# Designing a nanobody against a Paenibacillus DUF3024 protein

The target is a DUF3024 domain-containing protein from Paenibacillus. Its site spans helices, strands and loops, mixing nonpolar and charged side chains.

Target sequence: MDDFTKKRIQKIMDHYTENAVPEHVKSQMKISYKIRGNHVTLIEERQAFQSDKWVQLPVAQFRMDEKVWKVYWQDSKGKWYYIDDIDPNEDFETQLKIVDEGHNGMFWG

Starting nanobody: EVQLVESGGGVVQPGGSLRLSCVASRIILHFRFIAWYRQTPGNQRDWLATISNSGRTFYADSVKGRFTVSRDNAKNTVYLQMNSLRPEDTALYYCRDDYTEYWGQGTLVTVSS

Backbone model:
């Protein structure tokens, strides 16, 4: 993706991830993201039970394809699947909102 | 408009138990974080416990080991099980959507001999 689009996505994701976790739980959980090429990966990071060790759990991946964003989820084996009932959309924030709201329990749970 | 409704408060003797309920106006899985708070007169609301939509739980040190937060998605309900209650636990108890910061009306718990 071009540098202008990348900077816009970074601004959106910085704001989203900073505000995604209540204050009382931030010591044990955070939301982060990675951008690689046309892929934006939303990540839940949490502290392992009774440990200082942190683990990263991918939540969703947004893939830019021909100026539209497609939403993917990851199975237990680490394979990414396109989500057929989420329509591709030019507006990244629309796709982020769908994932944020959970999409009938597909995400976050 | 989102509403959370608490119930299950009442009067109990020290050492007793109560289970509070928090019923949501929409599907409970859509609330990423639901938390319990309590308030005594003249004081700020104190955070007690949080449960995420994935079922992970978080507790304040003051209630760890005595209180348990849980959820029943089929009933759109979050519970707070309170054991070994003390007079200091007397308060108005609230559940809250910590993501959108919406407060319920509260349910009163009185622990007295």
């Amino acid at each position: 993706m071009d540098d202008f689009t990348k900077k816009r996505i970074q601004k959106i994701m910085d704001h989203y991830t900073e505000n995604a976790v209540p204050e009382h739980v931030k010591s044990q959980m955070k939301i982060s993201y990675k951008i690689r090429g046309n892929h934006v990966t939303l990540i839940e990071e949490r502290q392992a039970f009774q440990s200082d060790k942190w683990v990263q759990l991918p939540v969703a991946q947004f893939r830019m394809d021909e100026k539209v964003w497609k939403v993917y989820w990851q199975d237990s084996k680490g394979k990414w699947y396109y989500i057929d009932d989420i329509d591709p959309n030019e507006d990244f924030e629309t796709q982020l909102k769908i994932v944020d709201e959970g999409h009938n329990g597909m995400f976050w749970g | 408009e989102v509403q959370l409704v608490e119930s299950g408060g009442g009067v109990v003797q020290p050492g007793g138990s109560l289970r509070l309920s928090c019923v949501a106006s929409r599907i409970i899985l859509h609330f990423r974080f639901i938390a319990w708070y309590r308030q005594t007169p003249g004081n700020q609301r104190d955070w007690l416990a949080t449960i995420s939509n994935s079922g992970r739980t978080f507790y304040a040190d003051s209630v760890k080991g005595r209180f348990t937060v849980s959820r029943d998605n089929a009933k759109n309900t979050v519970y707070l099980q309170m054991n070994s209650l003390r007079p200091e636990d007397t308060a108005l108890y609230y559940c809250r959507d910590d993501y959108t910061e919406y407060w319920g009306q509260g349910t009163l718990v009185t622990v007295s001999s």

Numbering is sequential along each chain, with no antibody scheme. Initially, binder Phe33, Thr50, Phe58, Asp98 and Tyr99 cover the target's Ala20 to Met29 stretch, while binder Arg32 reaches target Tyr16, Asp100 and Trp108. All structures and outcomes here are computed predictions, untested by experiment. Each mutant is compared with the parent sequence, the best design so far.

## 1. R32Y, T50V, D98N and Y99L

Problem: What happens when R32Y, T50V, D98N and Y99L make the binder's face less polar?

Solution: The mutant ranks worse and is dropped. In the parent sequence, Arg32 and Tyr99 make polar bonds to target Asp100, while Thr50 and Asp98 touch target Val25 and Pro22, respectively. Losing the partners of Asp100 may matter, but the mutant cannot be placed reliably.

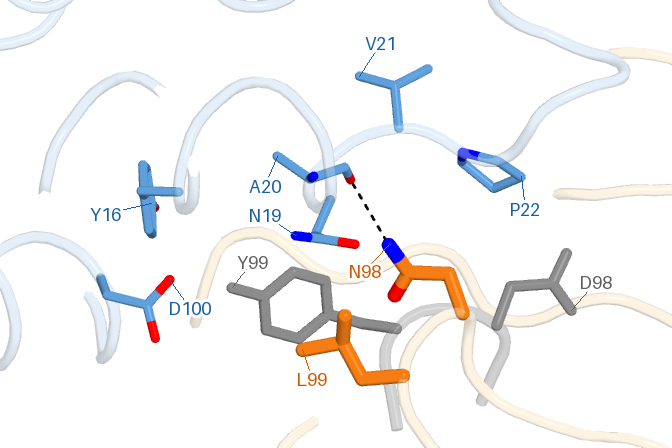
D98N and Y99L near target Ala20, Pro22 and Asp100, with old side chains gray, new ones orange and target residues blue. Each close-up shows one of several predicted models, with close polar atoms joined by dashes; some don't hold up in repeat predictions, and the text doesn't count them.

## 2. R32Y, F33A, F58I and D98N

Problem: How does the binder fare with R32Y, F33A, F58I and D98N?

Solution: It is a poorer predicted binder, so the parent sequence stays. The mutations remove the Phe33 ring from target Val21, Pro22 and Met29, and the Phe58 ring from target Val25 and Gln28. Smaller side chains may leave gaps, though the new contacts are uncertain and Arg32 is gone too.

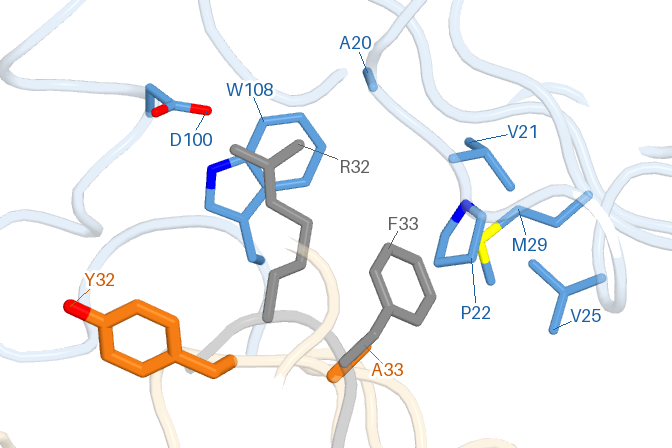
R32Y and F33A, laid onto the parent's pose, near target Pro22, Met29 and Asp100.

## 3. Y99F

Problem: What does removing a hydroxyl through Y99F do?

Solution: The modelled interface improves, and Y99F is kept. Tyr99 in CDR3 touches target Ala20 and hydrogen-bonds to Asp100, whereas Phe99 lies against target Ala20, Val21 and Pro22. Nonpolar packing appears to be worth more here than that hydrogen bond.

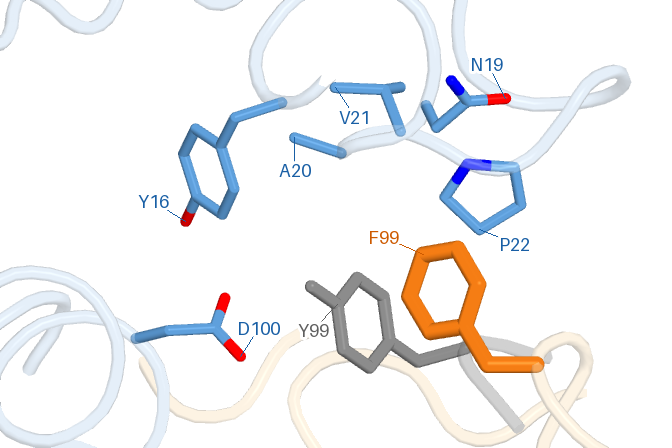
Y99F beside target Ala20, Val21, Pro22 and Asp100.

## 4. R32F and F99N

Problem: What follows from pairing R32F with F99N?

Solution: The pair is predicted to be harmful and is discarded. Phenylalanine cannot reproduce the Arg32 salt bridge to target Asp100, and polar asparagine probably suits target Val21 and Pro22 poorly. No dependable structure emerges to test either idea.

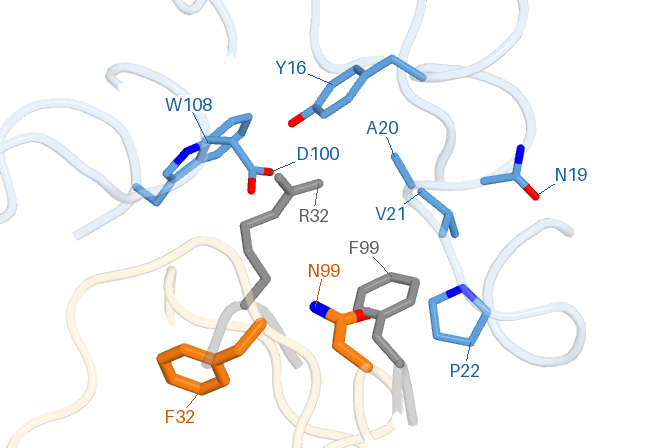
R32F and F99N near target Val21, Pro22, Asp100 and Trp108.

## 5. R32D and T50M

Problem: How do a reversed charge, R32D, and a longer side chain, T50M, perform?

Solution: The mutant ranks far lower and is set aside. Its placement is unresolved, but Asp32 could repel target Asp100, which arginine attracts. Methionine might also crowd target Val25, where the compact Thr50 rests.

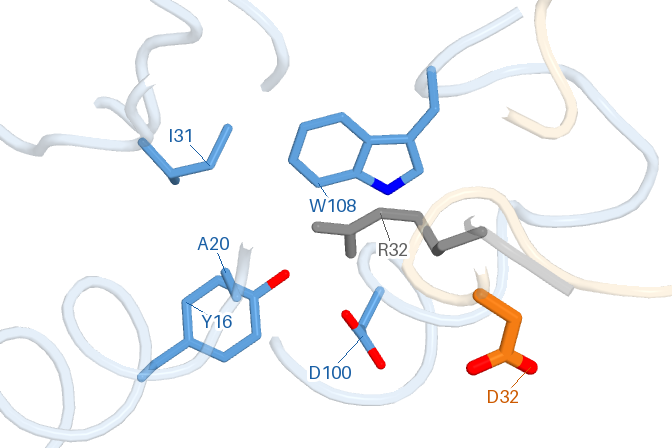
R32D, laid onto the parent's pose, near target Tyr16, Asp100 and Trp108.

## 6. F33Y, T50N, N53K and S54T

Problem: What comes of F33Y in CDR1 with T50N, N53K and S54T in CDR2?

Solution: The modelled interface deteriorates sharply, and none is retained. In the parent sequence, Phe33 and Thr50 share target Val25, Asn53 skims the target loop around Trp108, and Ser54 hydrogen-bonds to its backbone. Added polarity near Val25 may be costly, but without a credible pose the cause stays open.

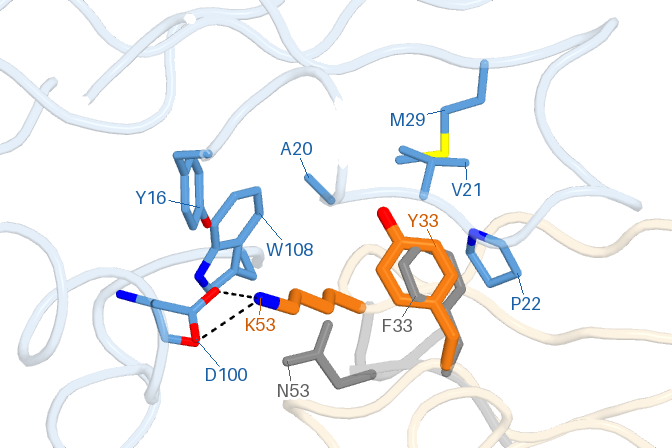
F33Y and N53K near target Pro22, Met29 and Trp108.

## 7. N53Y and F58Y

Problem: What do the CDR2 tyrosines from N53Y and F58Y change?

Solution: This mutant ranks higher and becomes the parent sequence. Where Asn53 only grazes the target, Tyr53 packs against target Met29, Glu44 and Trp108 and hydrogen-bonds to Glu44. Tyr58 keeps target Val25 and Gln28 but loses Met29, while binder Phe33 regains target Val21. Tyr53 seems well matched to its mixed nonpolar and acidic surroundings, although neither mutation is tested alone.

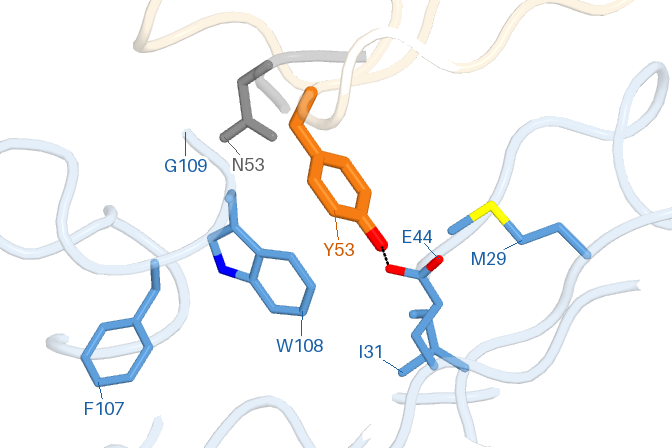
N53Y among target Met29, Glu44 and Trp108.

## 8. L29I and R32D

Problem: How does this parent sequence respond to L29I and R32D?

Solution: The mutant ranks worse and is not kept. Binder position 29 hardly reaches the target either way. Asp32 holds none of arginine's contacts with target Tyr16, Asp100 and Trp108, and binder Tyr53 loses its packing against target Glu44. Repulsion from Asp100 is a plausible contributor.

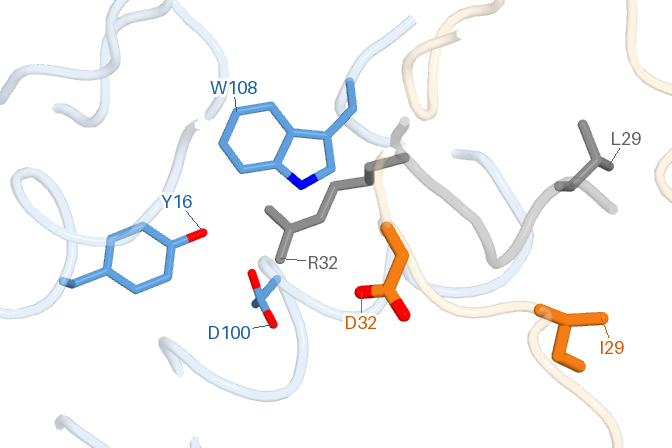
R32D and L29I with target Tyr16, Asp100 and Trp108.

## 9. R32L and Y53A

Problem: What is the effect of aliphatic side chains from R32L and Y53A?

Solution: The result is a much poorer predicted binder, and it is dropped. Arg32 and Tyr53 both lean on target Trp108 and bond to target Asp100 and Glu44, respectively. Leucine and alanine cannot supply those bonds, which may explain why no convincing complex appears.

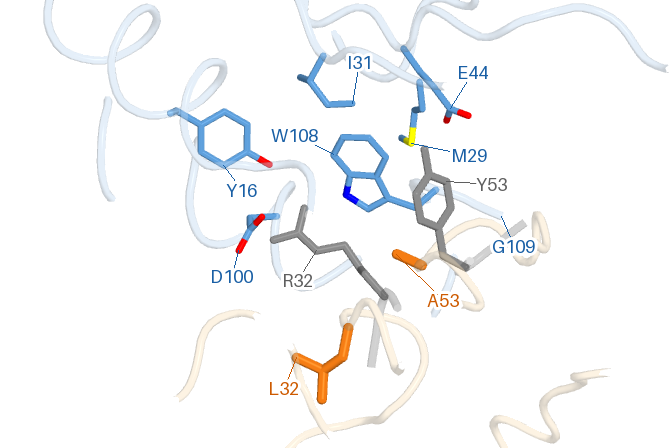
Y53A and R32L near target Glu44, Asp100 and Trp108.

## 10. L29Q, Y53I, Y58N and D98A

Problem: Where do L29Q, Y53I, Y58N and D98A leave the design?

Solution: It ranks far worse, so the parent sequence stands. The mutations remove the rings covering target Val25, Met29 and Trp108, and shorten the side chain beside target Pro22. Lost packing is a reasonable guess, but the mutant's pose is too uncertain to assign blame.

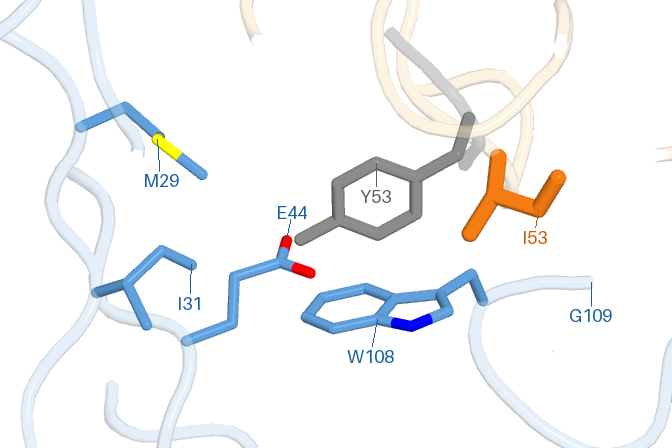
Y53I beside target Met29, Glu44 and Trp108.

## 11. F33Y and F99L

Problem: What happens with the conservative pair F33Y and F99L?

Solution: The modelled interface deteriorates, and the pair is rejected. Tyr33 keeps target Pro22 and Met29 but loses Val21 and Val25; Leu99 keeps target Val21 and Pro22 but loses Ala20. Binder Tyr53 also stops packing against target Glu44. The added hydroxyl may fit this nonpolar patch poorly, though either mutation could be responsible.

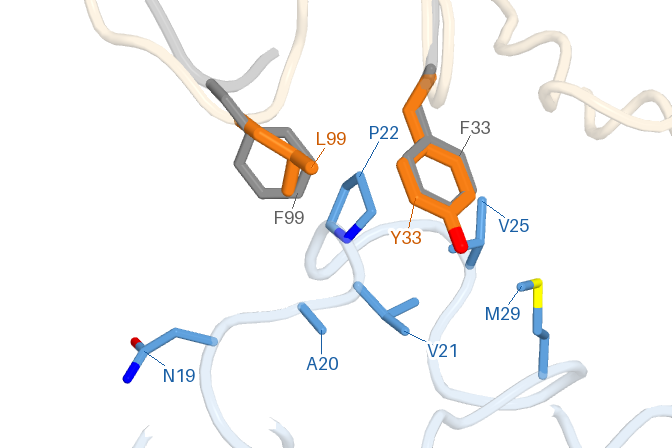
F33Y and F99L near target Val21, Pro22, Val25 and Met29.

## 12. L29F and R56Y

Problem: What do the aromatic rings of L29F and R56Y bring?

Solution: They are predicted to be harmless but no advance, so neither is adopted. Phe29 trades a faint touch on target Trp108 for packing against Asn104 and Gly105. Tyr56 replaces a like-charge encounter with target Arg46 by a hydrogen bond, but loses arginine's bond to the target Gln47 backbone. Gains and losses may cancel.

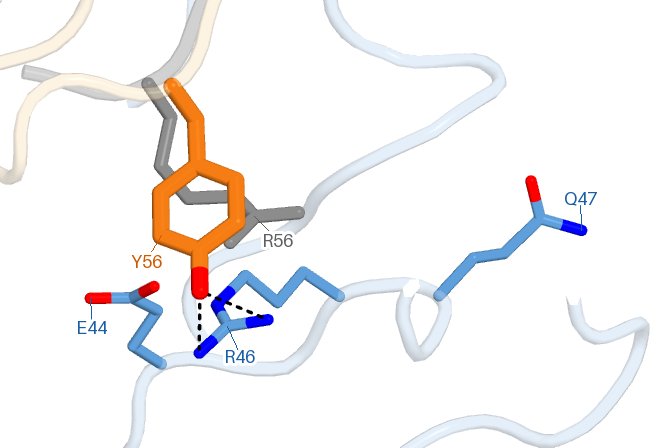
R56Y beside target Glu44, Arg46 and Gln47.

## 13. F31I and R32K

Problem: How do the neighbouring CDR1 mutations F31I and R32K fare?

Solution: Together they are predicted to be helpful, and both carry forward. Lys32 preserves arginine's contacts with target Tyr16, Asp100 and Trp108, adding packing against Asp100 and a hydrogen bond to its backbone. The shorter cation may fit more closely. Binder position 31 has no stable target contact before or after, but could act indirectly.

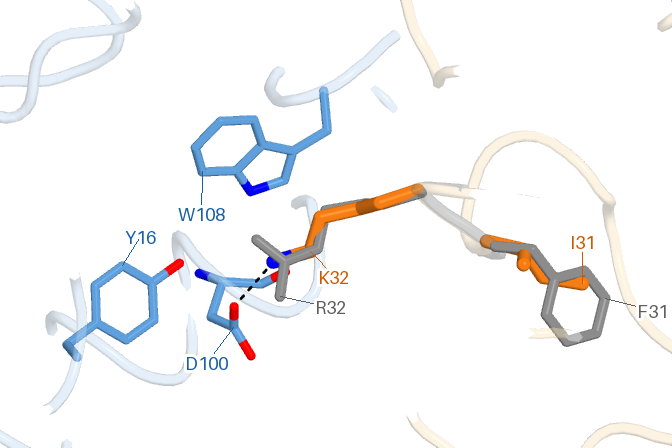
R32K and F31I with target Tyr16, Asp100 and Trp108.

## 14. H30Q

Problem: What does H30Q do alone?

Solution: The mutant ranks about the same, and His30 stays. Histidine only brushes target Glu101, Asn104 and Gly105, and glutamine makes no lasting contact, suggesting that these touches contribute little.

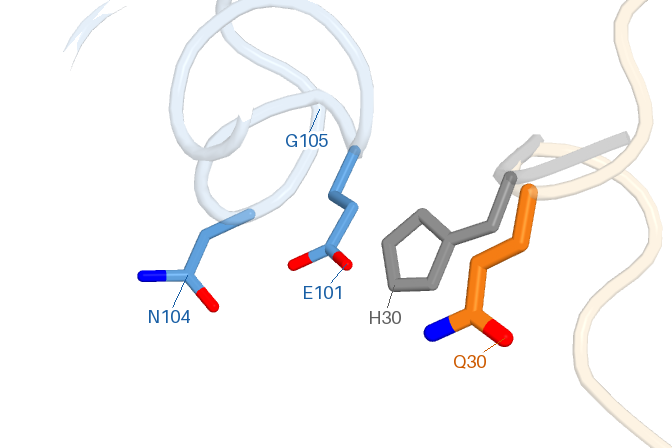
H30Q near target Glu101, Asn104 and Gly105.

## 15. F33G and F99Y

Problem: What if F33G removes a ring while F99Y restores a hydroxyl?

Solution: The modelled interface deteriorates greatly, and the mutant is discarded. Gly33 loses target Val21, Pro22, Val25 and Met29, while Tyr99 leaves the nonpolar patch for target Asp100. The binder shifts: its His30 bonds to Asp100, and its Ile31 meets the target's Met29 and Ile31. Binder Lys32 loses its bonds to Asp100 and its packing against Trp108. The two phenylalanines thus appear to help orient the binder.

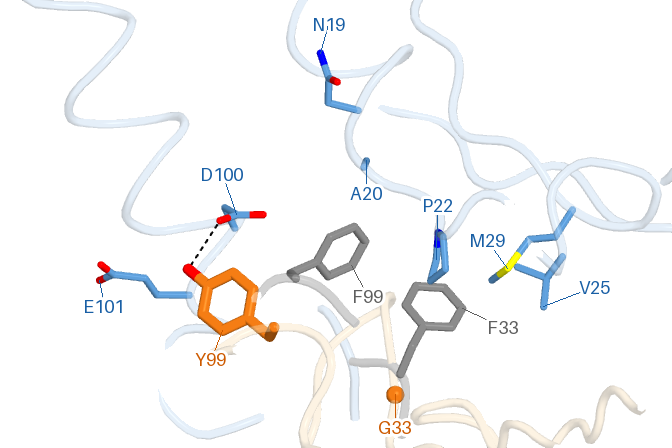
F99Y and F33G near target Pro22, Met29 and Asp100.

## 16. H30N, S52N, R56I and F99L

Problem: What results from combining H30N, S52N, R56I and F99L?

Solution: The mutant is a better predicted binder, and all four are kept. Ile56 rests against target Arg46 without arginine's like charge, plausibly easing repulsion, although mutant 12 also removes that charge without a net gain. Asn30 and Asn52 only graze target Glu101 and Met29, respectively. Leu99 again holds target Val21 and Pro22 but loses Ala20. No mutation can be credited alone.

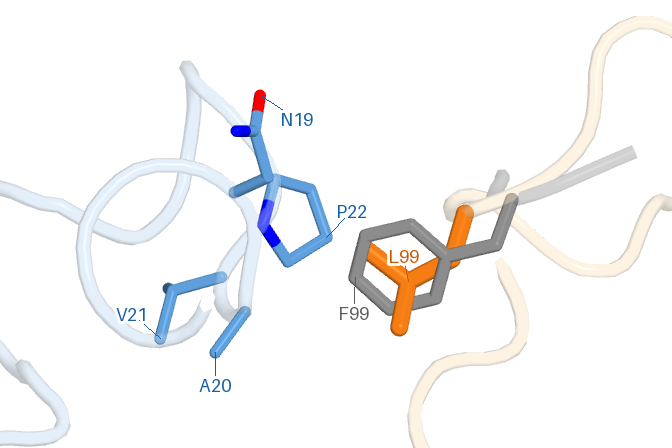
F99L beside target Ala20, Val21 and Pro22.

## What the target wants

Mutant 16 is the best overall, ranking far above the start with a moderately confident predicted interface. It carries H30N, F31I, R32K, S52N, N53Y, R56I, F58Y and Y99L.

Final sequence: EVQLVESGGGVVQPGGSLRLSCVASRIILNIKFIAWYRQTPGNQRDWLATINYSGITYYADSVKGRFTVSRDNAKNTVYLQMNSLRPEDTALYYCRDDLTEYWGQGTLVTVSS

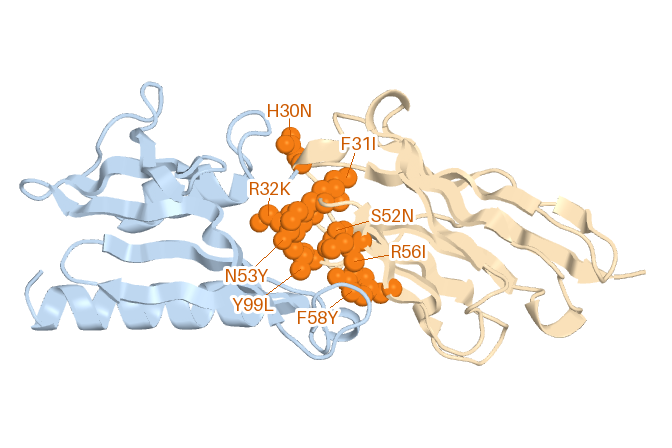
The final complex, with the target pale blue, the binder pale orange and side chains that differ from the start as orange spheres.

The predictions favor a cation at binder position 32, beside target Asp100 and Trp108, and tyrosine at 53, spanning target Met29, Glu44 and Trp108. Around target Val21 and Pro22, they favor binder Phe33 and a nonpolar phenylalanine or leucine at 99. Binder Trp47, Thr50, Tyr58 and Asp98 complete the cover from target Pro22 to Gln28, while uncharged Ile56 meets target Arg46.

Since most mutations are tested in groups, the warnings are inferences: avoid acidic or neutral residues at binder position 32, polar groups at 33 and 99, and smaller replacements for the rings at 33, 53 and 58.